# Sequence edits in a minibinder against a bacterial single-stranded DNA-binding protein

The target was a bacterial single-stranded DNA-binding protein.

Target sequence: MSRIIIRKAIAQQRSVKGKNGTTYNFNEQNAALEKDGEDFPHPFRVRLADGQAPYPAGDYAVAPASFEIGQFGDLVIGRRLQLVPIMPAANPAAPK

Starting binder sequence: GEDELYQSKSPDSPNSPPLEAIDIDGRDFLLFKDELSGRFYLARQDKNGKFIIISARKLELAKSHKQAKRRAIELFRKHGAALLN

Predicted structure:
């Protein structure tokens, strides 16, 4: 089972320079992907849309609606990335 | 094949921040790496500030930032006339 970990509700702006002094600004937030069977989470950055608040700290799942079929027939995470908090639930089978 | 460019049919919003802007024959493109899949994408920005993804399988499967940049330039020069309107 994979999960997304957000440790800080902090967005940071990053810039890239384009042609003739054009500057492109993006907001990003640090996250990590934790996979079962791996010892270390994989860090990655989430791009935040303009005006989007950073995700609160916590653990998240990627909602199934986030997946799309890519242009080459493969399963990808599309432009509708949806991170939903992992809710405390009555888990009928306790994990080990 | 693998060097066939496609363009997304509607504005899109990559889930990861861009790595850099690339000038190809006088046009700005943004090179993205999807940090969850490890795949690279090229995008251009439309008049409204939205992104149009322009990519190919050969670009997505690049093994490094340097290789992705080289492939993006090569692919756009080979096929880019159809995308200049």
């Amino acid at each position: 089972m994979s999960r997304i970990i957000i440790r800080k509700a902090i967005a940071q702006q990053r810039s890239v320079k384009g042609k003739n002094g054009t500057t492109y600004n993006f907001n990003e937030q640090n996250a990590a992907l934790e996979k079962d069977g791996e010892d270390f989470p994989h860090p990655f950055r989430v791009r935040l849309a303009d005006g989007q608040a950073p995700y609160p700290a916590g653990d998240y799942a990627v909602a199934p609606a986030s997946f799309e079929i890519g242009q080459f027939g493969d399963l990808v995470i599309g432009r509708r990335l949806q991170l939903v908090p992992i809710m405390p639930a009555a888990n009928p089978a306790a994990p080990k | 094949g693998e060097d066939e460019l496609y363009q997304s049919k509607s504005p899109d919003s990559p889930n990861s921040p861009p790595l850099e802007a690339i000038d190809i024959d006088g046009r700005d493109f943004l090179l993205f790496k999807d940090e969850l899949s490890g795949r690279f994408y090229l995008a251009r920005q439309d008049k409204n500030g939205k992104f149009i993804i322009i990519s190919a399988r050969k670009l997505e499967l690049a093994k490094s930032h340097k290789q992705a940049k080289r492939r993006a330039i090569e692919l756009f020069r080979k096929h880019g006339a159809a995308l200049l309107n």

All structures and outcomes were computed rather than measured, with each edit judged from a predicted interface.

## The binder's strands and the target's Y24

The first mutant, Q45V, scored above the starting sequence and became the working design. Both glutamine and valine at this site in the binder's third strand rested against target Y24. The partner was unchanged, so the gain may have come from valine's preference for strands and its nonpolar fit to an aromatic ring.

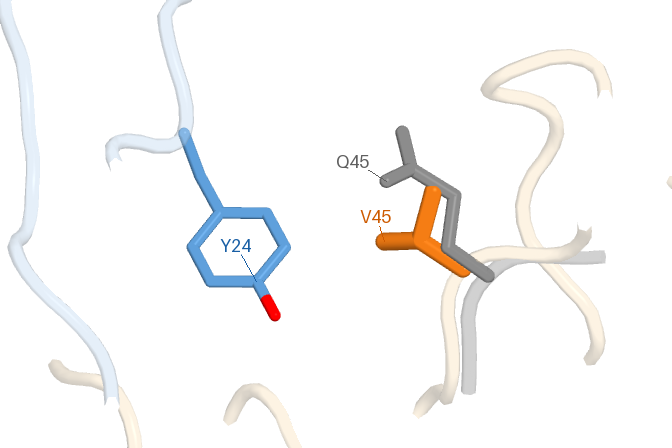
Q45V beside target Y24, with the old side chain gray, the new one orange and target residues blue. Throughout, dashed lines are the polar contacts of just the one model drawn; the text goes by what most predictions agree on, which may be fewer bonds.

D12L+D28N+F51M scored far below the working design and could not be placed reliably on the target. Binder D12 (loop) and F51 (fourth strand) had only grazed the target, whereas D28 (second strand) had nestled against target G18, K19 and Y24, hydrogen-bonding to Y24 and the K19 backbone. Neutralizing this aspartate may have weakened those bonds, although that edit was not isolated.

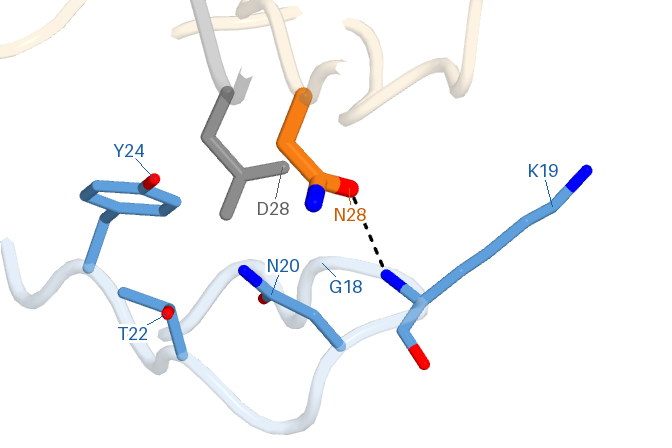
D28N with target G18, K19 and Y24.

## Polar contacts around the target's R45, R47 and K19

D12T+S13D+R39K was expected to hurt and was dropped. In the binder's loop, T12 had no steady partner, while D13 turned a hydrogen bond with target R47 into a salt bridge. Binder K39, in the third strand, kept the salt bridge to target D74. Binder D28 also lost its packing against target Y24, but the contacts identified no clear cause.

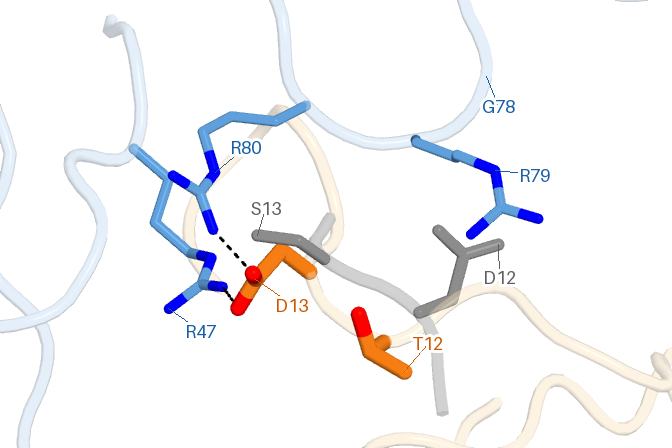
S13D and D12T with target R47, G78, R79 and R80.

P14W+P17E+E35L+E60R was predicted to be a much weaker binder, with no dependable binding position. Binder P14 had hydrogen-bonded through its backbone to target R47, and P17, in the first strand, had lain against target F26 and R45. The binder's loop residue E35 had formed a salt bridge with target R45, and its helical E60 had brushed target F72. Removing both prolines may have loosened the segment they stiffened.

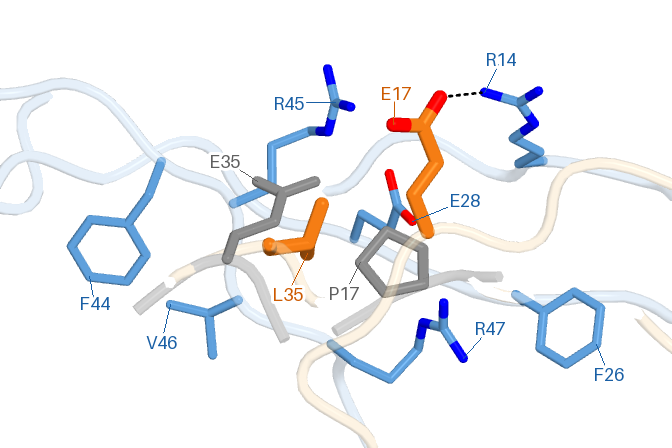
P17E and E35L with target F26, E28, R45 and R47.

D12P+E20K+D23P+D28E also scored far below the working design, and its placement was uncertain. Binder D12 and first-strand E20 had been marginal contacts, but D23 had formed a salt bridge with target K19. Proline removed that charge and may have distorted the strand, while glutamate at binder position 28 may have been too long for the aspartate's hydrogen bonds.

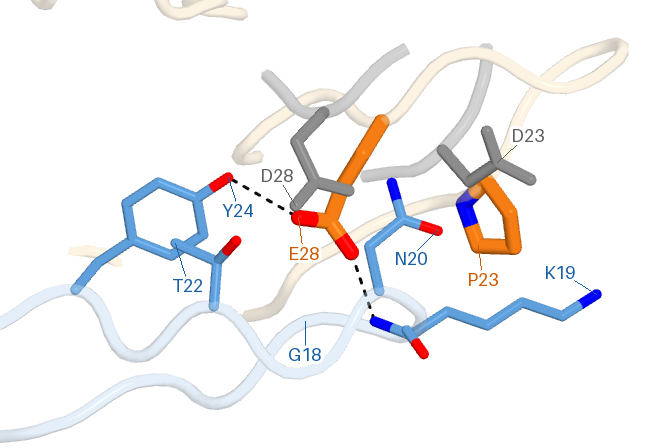
D28E and D23P with target G18, K19 and Y24.

D28V+E35L+E60Y was expected to hurt greatly and gave no convincing complex. Nonpolar side chains replaced the binder carboxylates that had engaged target K19, Y24 and R45, a likelier cause than the change to the faint contact between binder E60 and target F72.

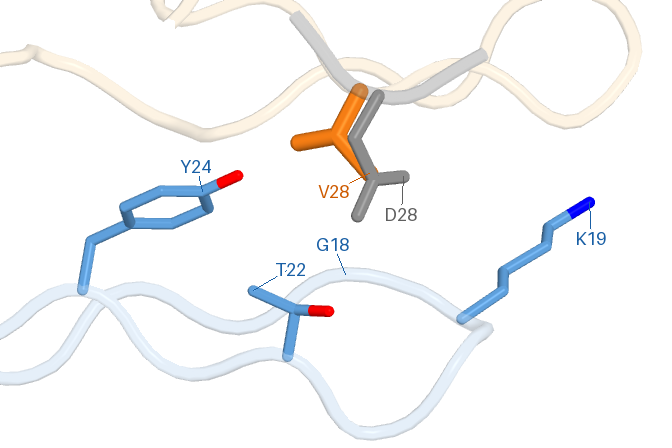
D28V with target G18, K19, T22 and Y24.

Y6G+A21E+D23Y scored far lower too, leaving the binding mode unresolved. Glycine removed a binder loop ring that had leaned on target Q71 and F72, and Y23 could not pair its charge with target K19 as the aspartate had. Glutamate at first-strand position 21 may also have crowded target V16 to G18, which alanine had just reached.

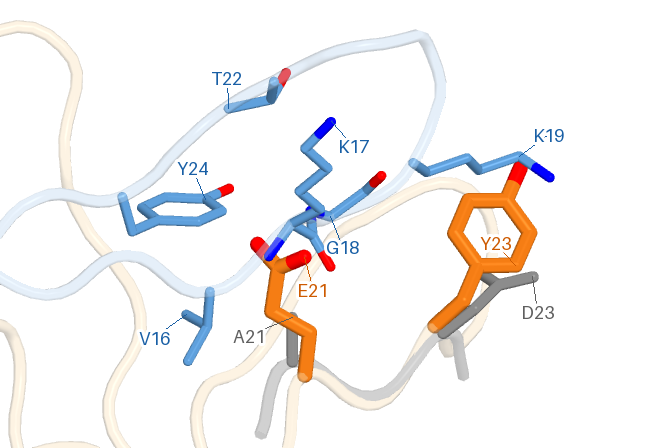
D23Y and A21E near target V16, K19 and Y24, with the mutant overlaid on the earlier pose.

## The binder's loop and first strand, positions 10 to 17

Much weaker binding was predicted for E4F+S16W+R57N, which found no reliable position. Binder E4, in a loop, had lacked a stable partner. Tryptophan may have been too large where binder S16 had skimmed target R45 and R47, and the first-helix edit R57N removed an arginine that had contacted target F72 and paired with target D74.

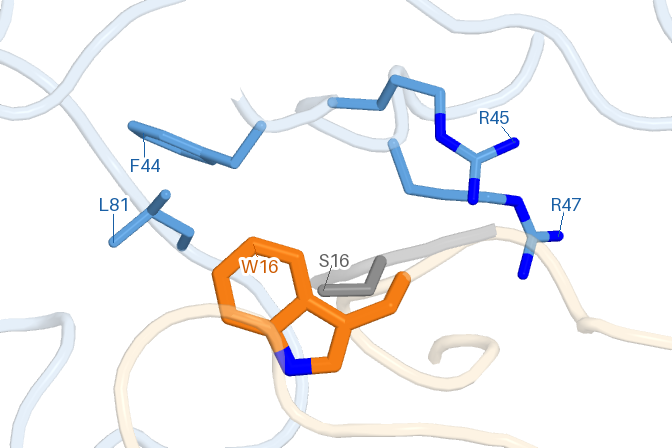
S16W with target F44, R45, R47 and L81.

S16A+P17S+A56S was expected to help and joined Q45V in the working design. The backbone of binder A16 hydrogen-bonded to target R47, and S17 traded proline's packing for a hydrogen bond to target E28. Binder loop position 56 still only grazed target F72. Binder F32 and F51 settled against target F26, although some contacts elsewhere were lost. A small hydroxyl at position 17 plausibly suited this charged patch.

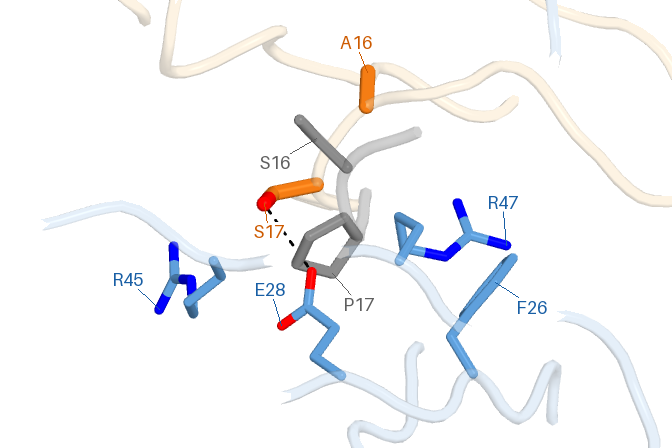
P17S and S16A with target F26, E28, R45 and R47.

N15F alone scored far below the new working design. The binder's asparagine had lain along target I77, R79, R80 and L81, with hydrogen bonds to the backbone of R79 and L81. Phenylalanine instead met target F44 and I77, the loop's bonding shifted, and binder S17 lost its bond to target E28. The ring was probably too bulky to fit without disturbing its neighbors.

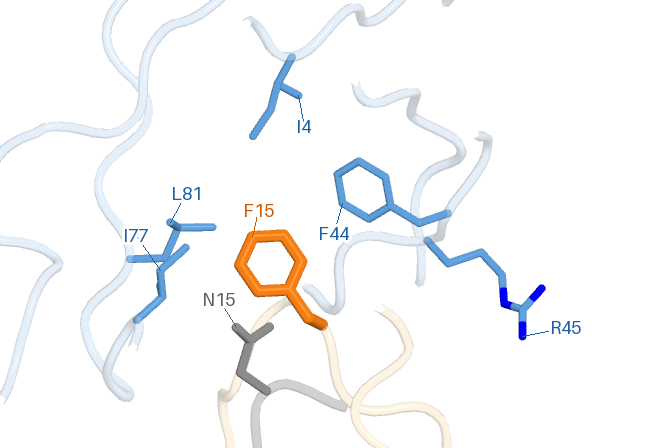
N15F near target F44, I77 and L81, with the old binder overlaid on the new pose.

S10N+D12I+K66E was expected to be a much weaker binder. Binder I12 exchanged a salt bridge with target R80 for a backbone hydrogen bond to target R47, and binder N15 lost its packing against target R79 and R80. Binder position 10 made only glancing contact and second-helix position 66 had no steady partner, so the loop's rearrangement was a possible cause.

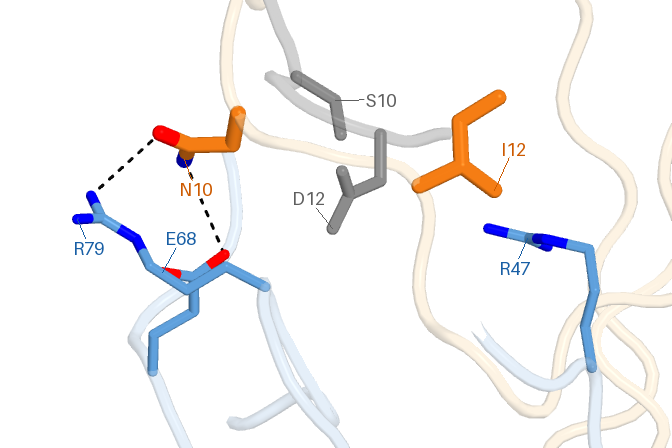
D12I and S10N near target R47, E68 and R79, with the old binder overlaid on the new pose.

D12I+N15T+L59I scored above the working design and was carried forward. Binder I12 made the same exchange as before, but T15 now sat against target F44, I77 and L81, and binder S13 bonded to the backbone of target I77. Binder E35 lost its bonds to target R45, and helical I59 had no lasting contact. Compact threonine may have suited the nonpolar patch in this loop arrangement. The effect of D12I could not be separated from that of its companions.

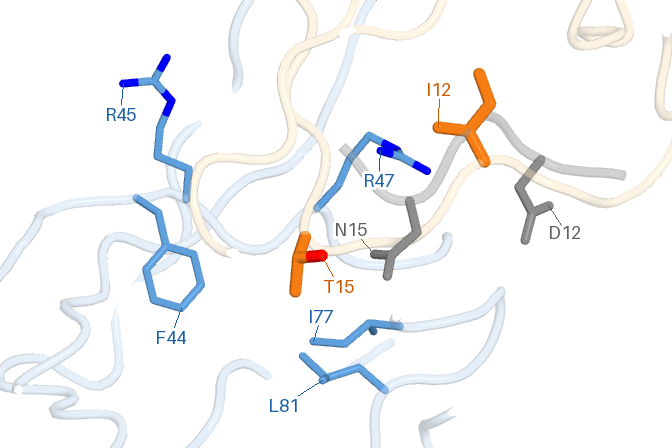
N15T and D12I near target F44, R47, I77 and L81, with the old binder overlaid on the new pose.

## The target's aromatic patches and D74

G26Y+L30V+E35M scored far below this working design, with no trustworthy placement. Binder L30, in the second strand, had covered target Y24 and F26, which valine may have been too short to reach. Alternatively, the loop near target K19 may have needed the flexibility of binder G26, or methionine may have altered the contact between binder position 35 and target F44.

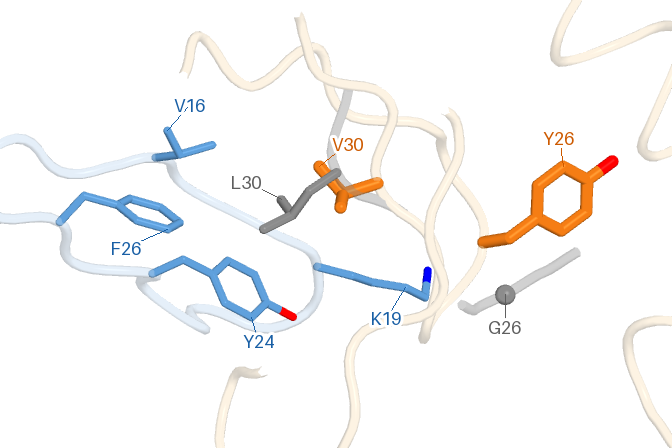
L30V and G26Y near target K19, Y24 and F26, with the mutant overlaid on the earlier pose.

E35V+R39V+R57E was expected to hurt severely. Binder V35 still touched target F44, and E57 still touched target F72, but binder positions 39 and 57 lost their salt bridges to target D74. Stripping that aspartate of its positive partners and placing another acid nearby probably accounted for the decline.

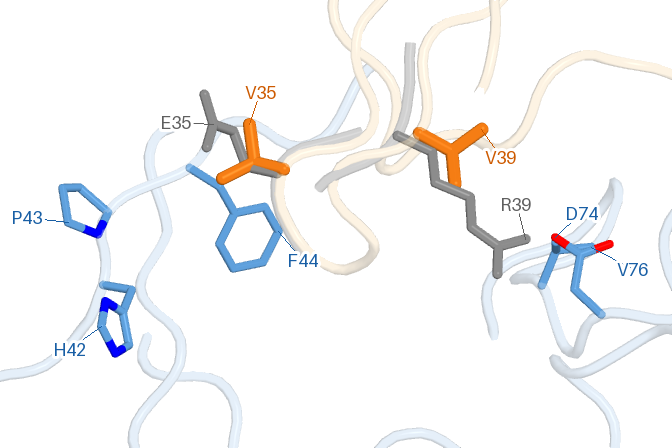
E35V and R39V with target F44, D74 and V76.

S17Q+E35I+L36I+R39H was predicted to bind more weakly. Binder S17 had by then been hydrogen-bonding to target R14, E28 and R45, whereas glutamine lay against target F44 and R45 and bonded only to the latter's backbone. Binder H39 touched target D74 without a salt bridge. The loop isoleucines retained nonpolar contacts, suggesting that the polar losses mattered, although some packing elsewhere also disappeared.

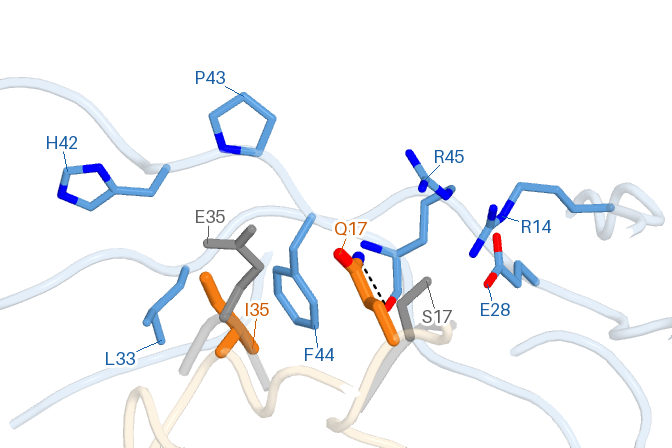
S17Q and E35I with target R14, E28, F44 and R45.

D28W+L36M+R57Y scored far below the working design and yielded no well-defined complex. Tryptophan was unlikely to reproduce the aspartate's bonds to target K19 and Y24, and tyrosine offered no positive charge to target D74. The effect of replacing binder L36, which had rested on target L33 and F44, could not be separated.

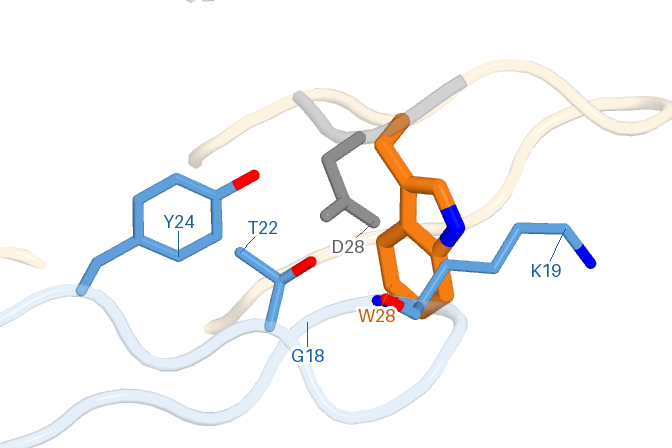
D28W near target G18, K19 and Y24, with the mutant overlaid on the earlier pose.

For E20S+L30E+L36Y+E60D, much weaker binding was expected, and the binder's position was again uncertain. Charge at binder position 30 probably suited target Y24 and F26 poorly, and Y36 may have crowded target L33 and F44. Binder E20 had only skimmed target V16, while E60 had lain against target F72.

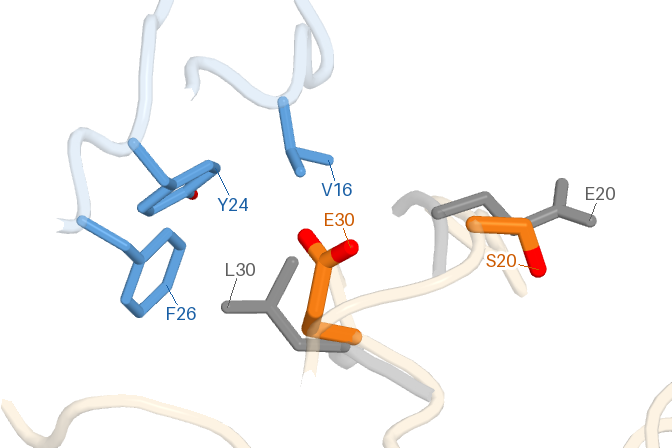
L30E and E20S near target V16, Y24 and F26, with the mutant overlaid on the earlier pose.

S10N+I53P+S55I+E60Q scored above the working design and was kept. In the binder's fourth strand, I55 pressed against target Q71 and F72, where serine had made no stable contact. Binder N10 and Q60 touched the target only lightly, and P53 had no steady partner. The added nonpolar contact was the most plausible source of the gain, which came despite binder R57 losing its salt bridge to target D74.

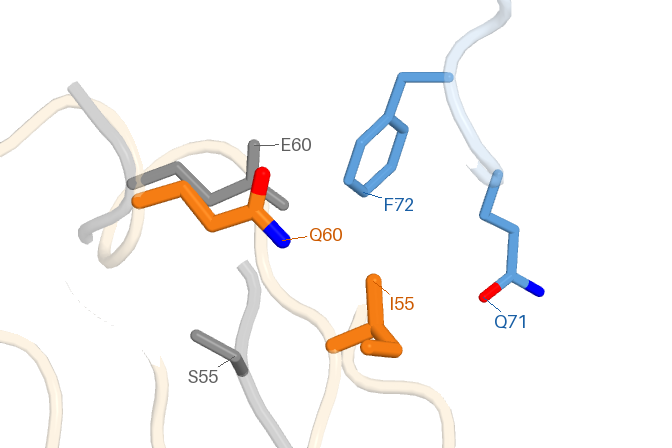
S55I and E60Q with target Q71 and F72.

## The whole interface

The best design carried S10N+D12I+N15T+S16A+P17S+Q45V+I53P+S55I+A56S+L59I+E60Q. It scored far above the start, and its interface was predicted with confidence.

Final binder sequence: GEDELYQSKNPISPTASPLEAIDIDGRDFLLFKDELSGRFYLARVDKNGKFIPIISRKIQLAKSHKQAKRRAIELFRKHGAALLN

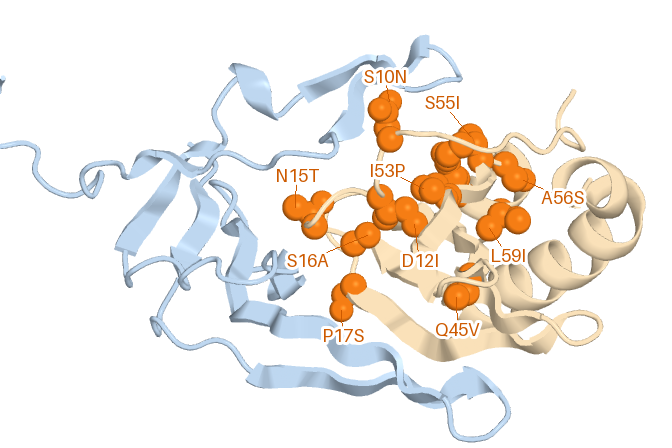
The final complex, with the target pale blue, the binder pale orange and side chains that differ from the start as orange spheres.

The predictions favored a binder loop at positions 12 to 16 whose backbone hydrogen-bonded to target R47, with a compact threonine at 15 against target I77 and L81, followed by a serine at 17 among target R14, E28 and R45. They also favored nonpolar cover for the target's aromatic residues: binder L30, F32, V45 and F51 over target Y24 and F26, binder L36 on target F44, and binder I55 on target F72. The charged anchors retained were binder D28, beside target K19 and Y24, and binder R39, paired with target D74.

The predictions disfavored a bulky ring at binder position 15, along with every combination that replaced binder D28, L30, E35, L36, R39 or R57. Those residues were only changed alongside others, so their individual importance remained an inference.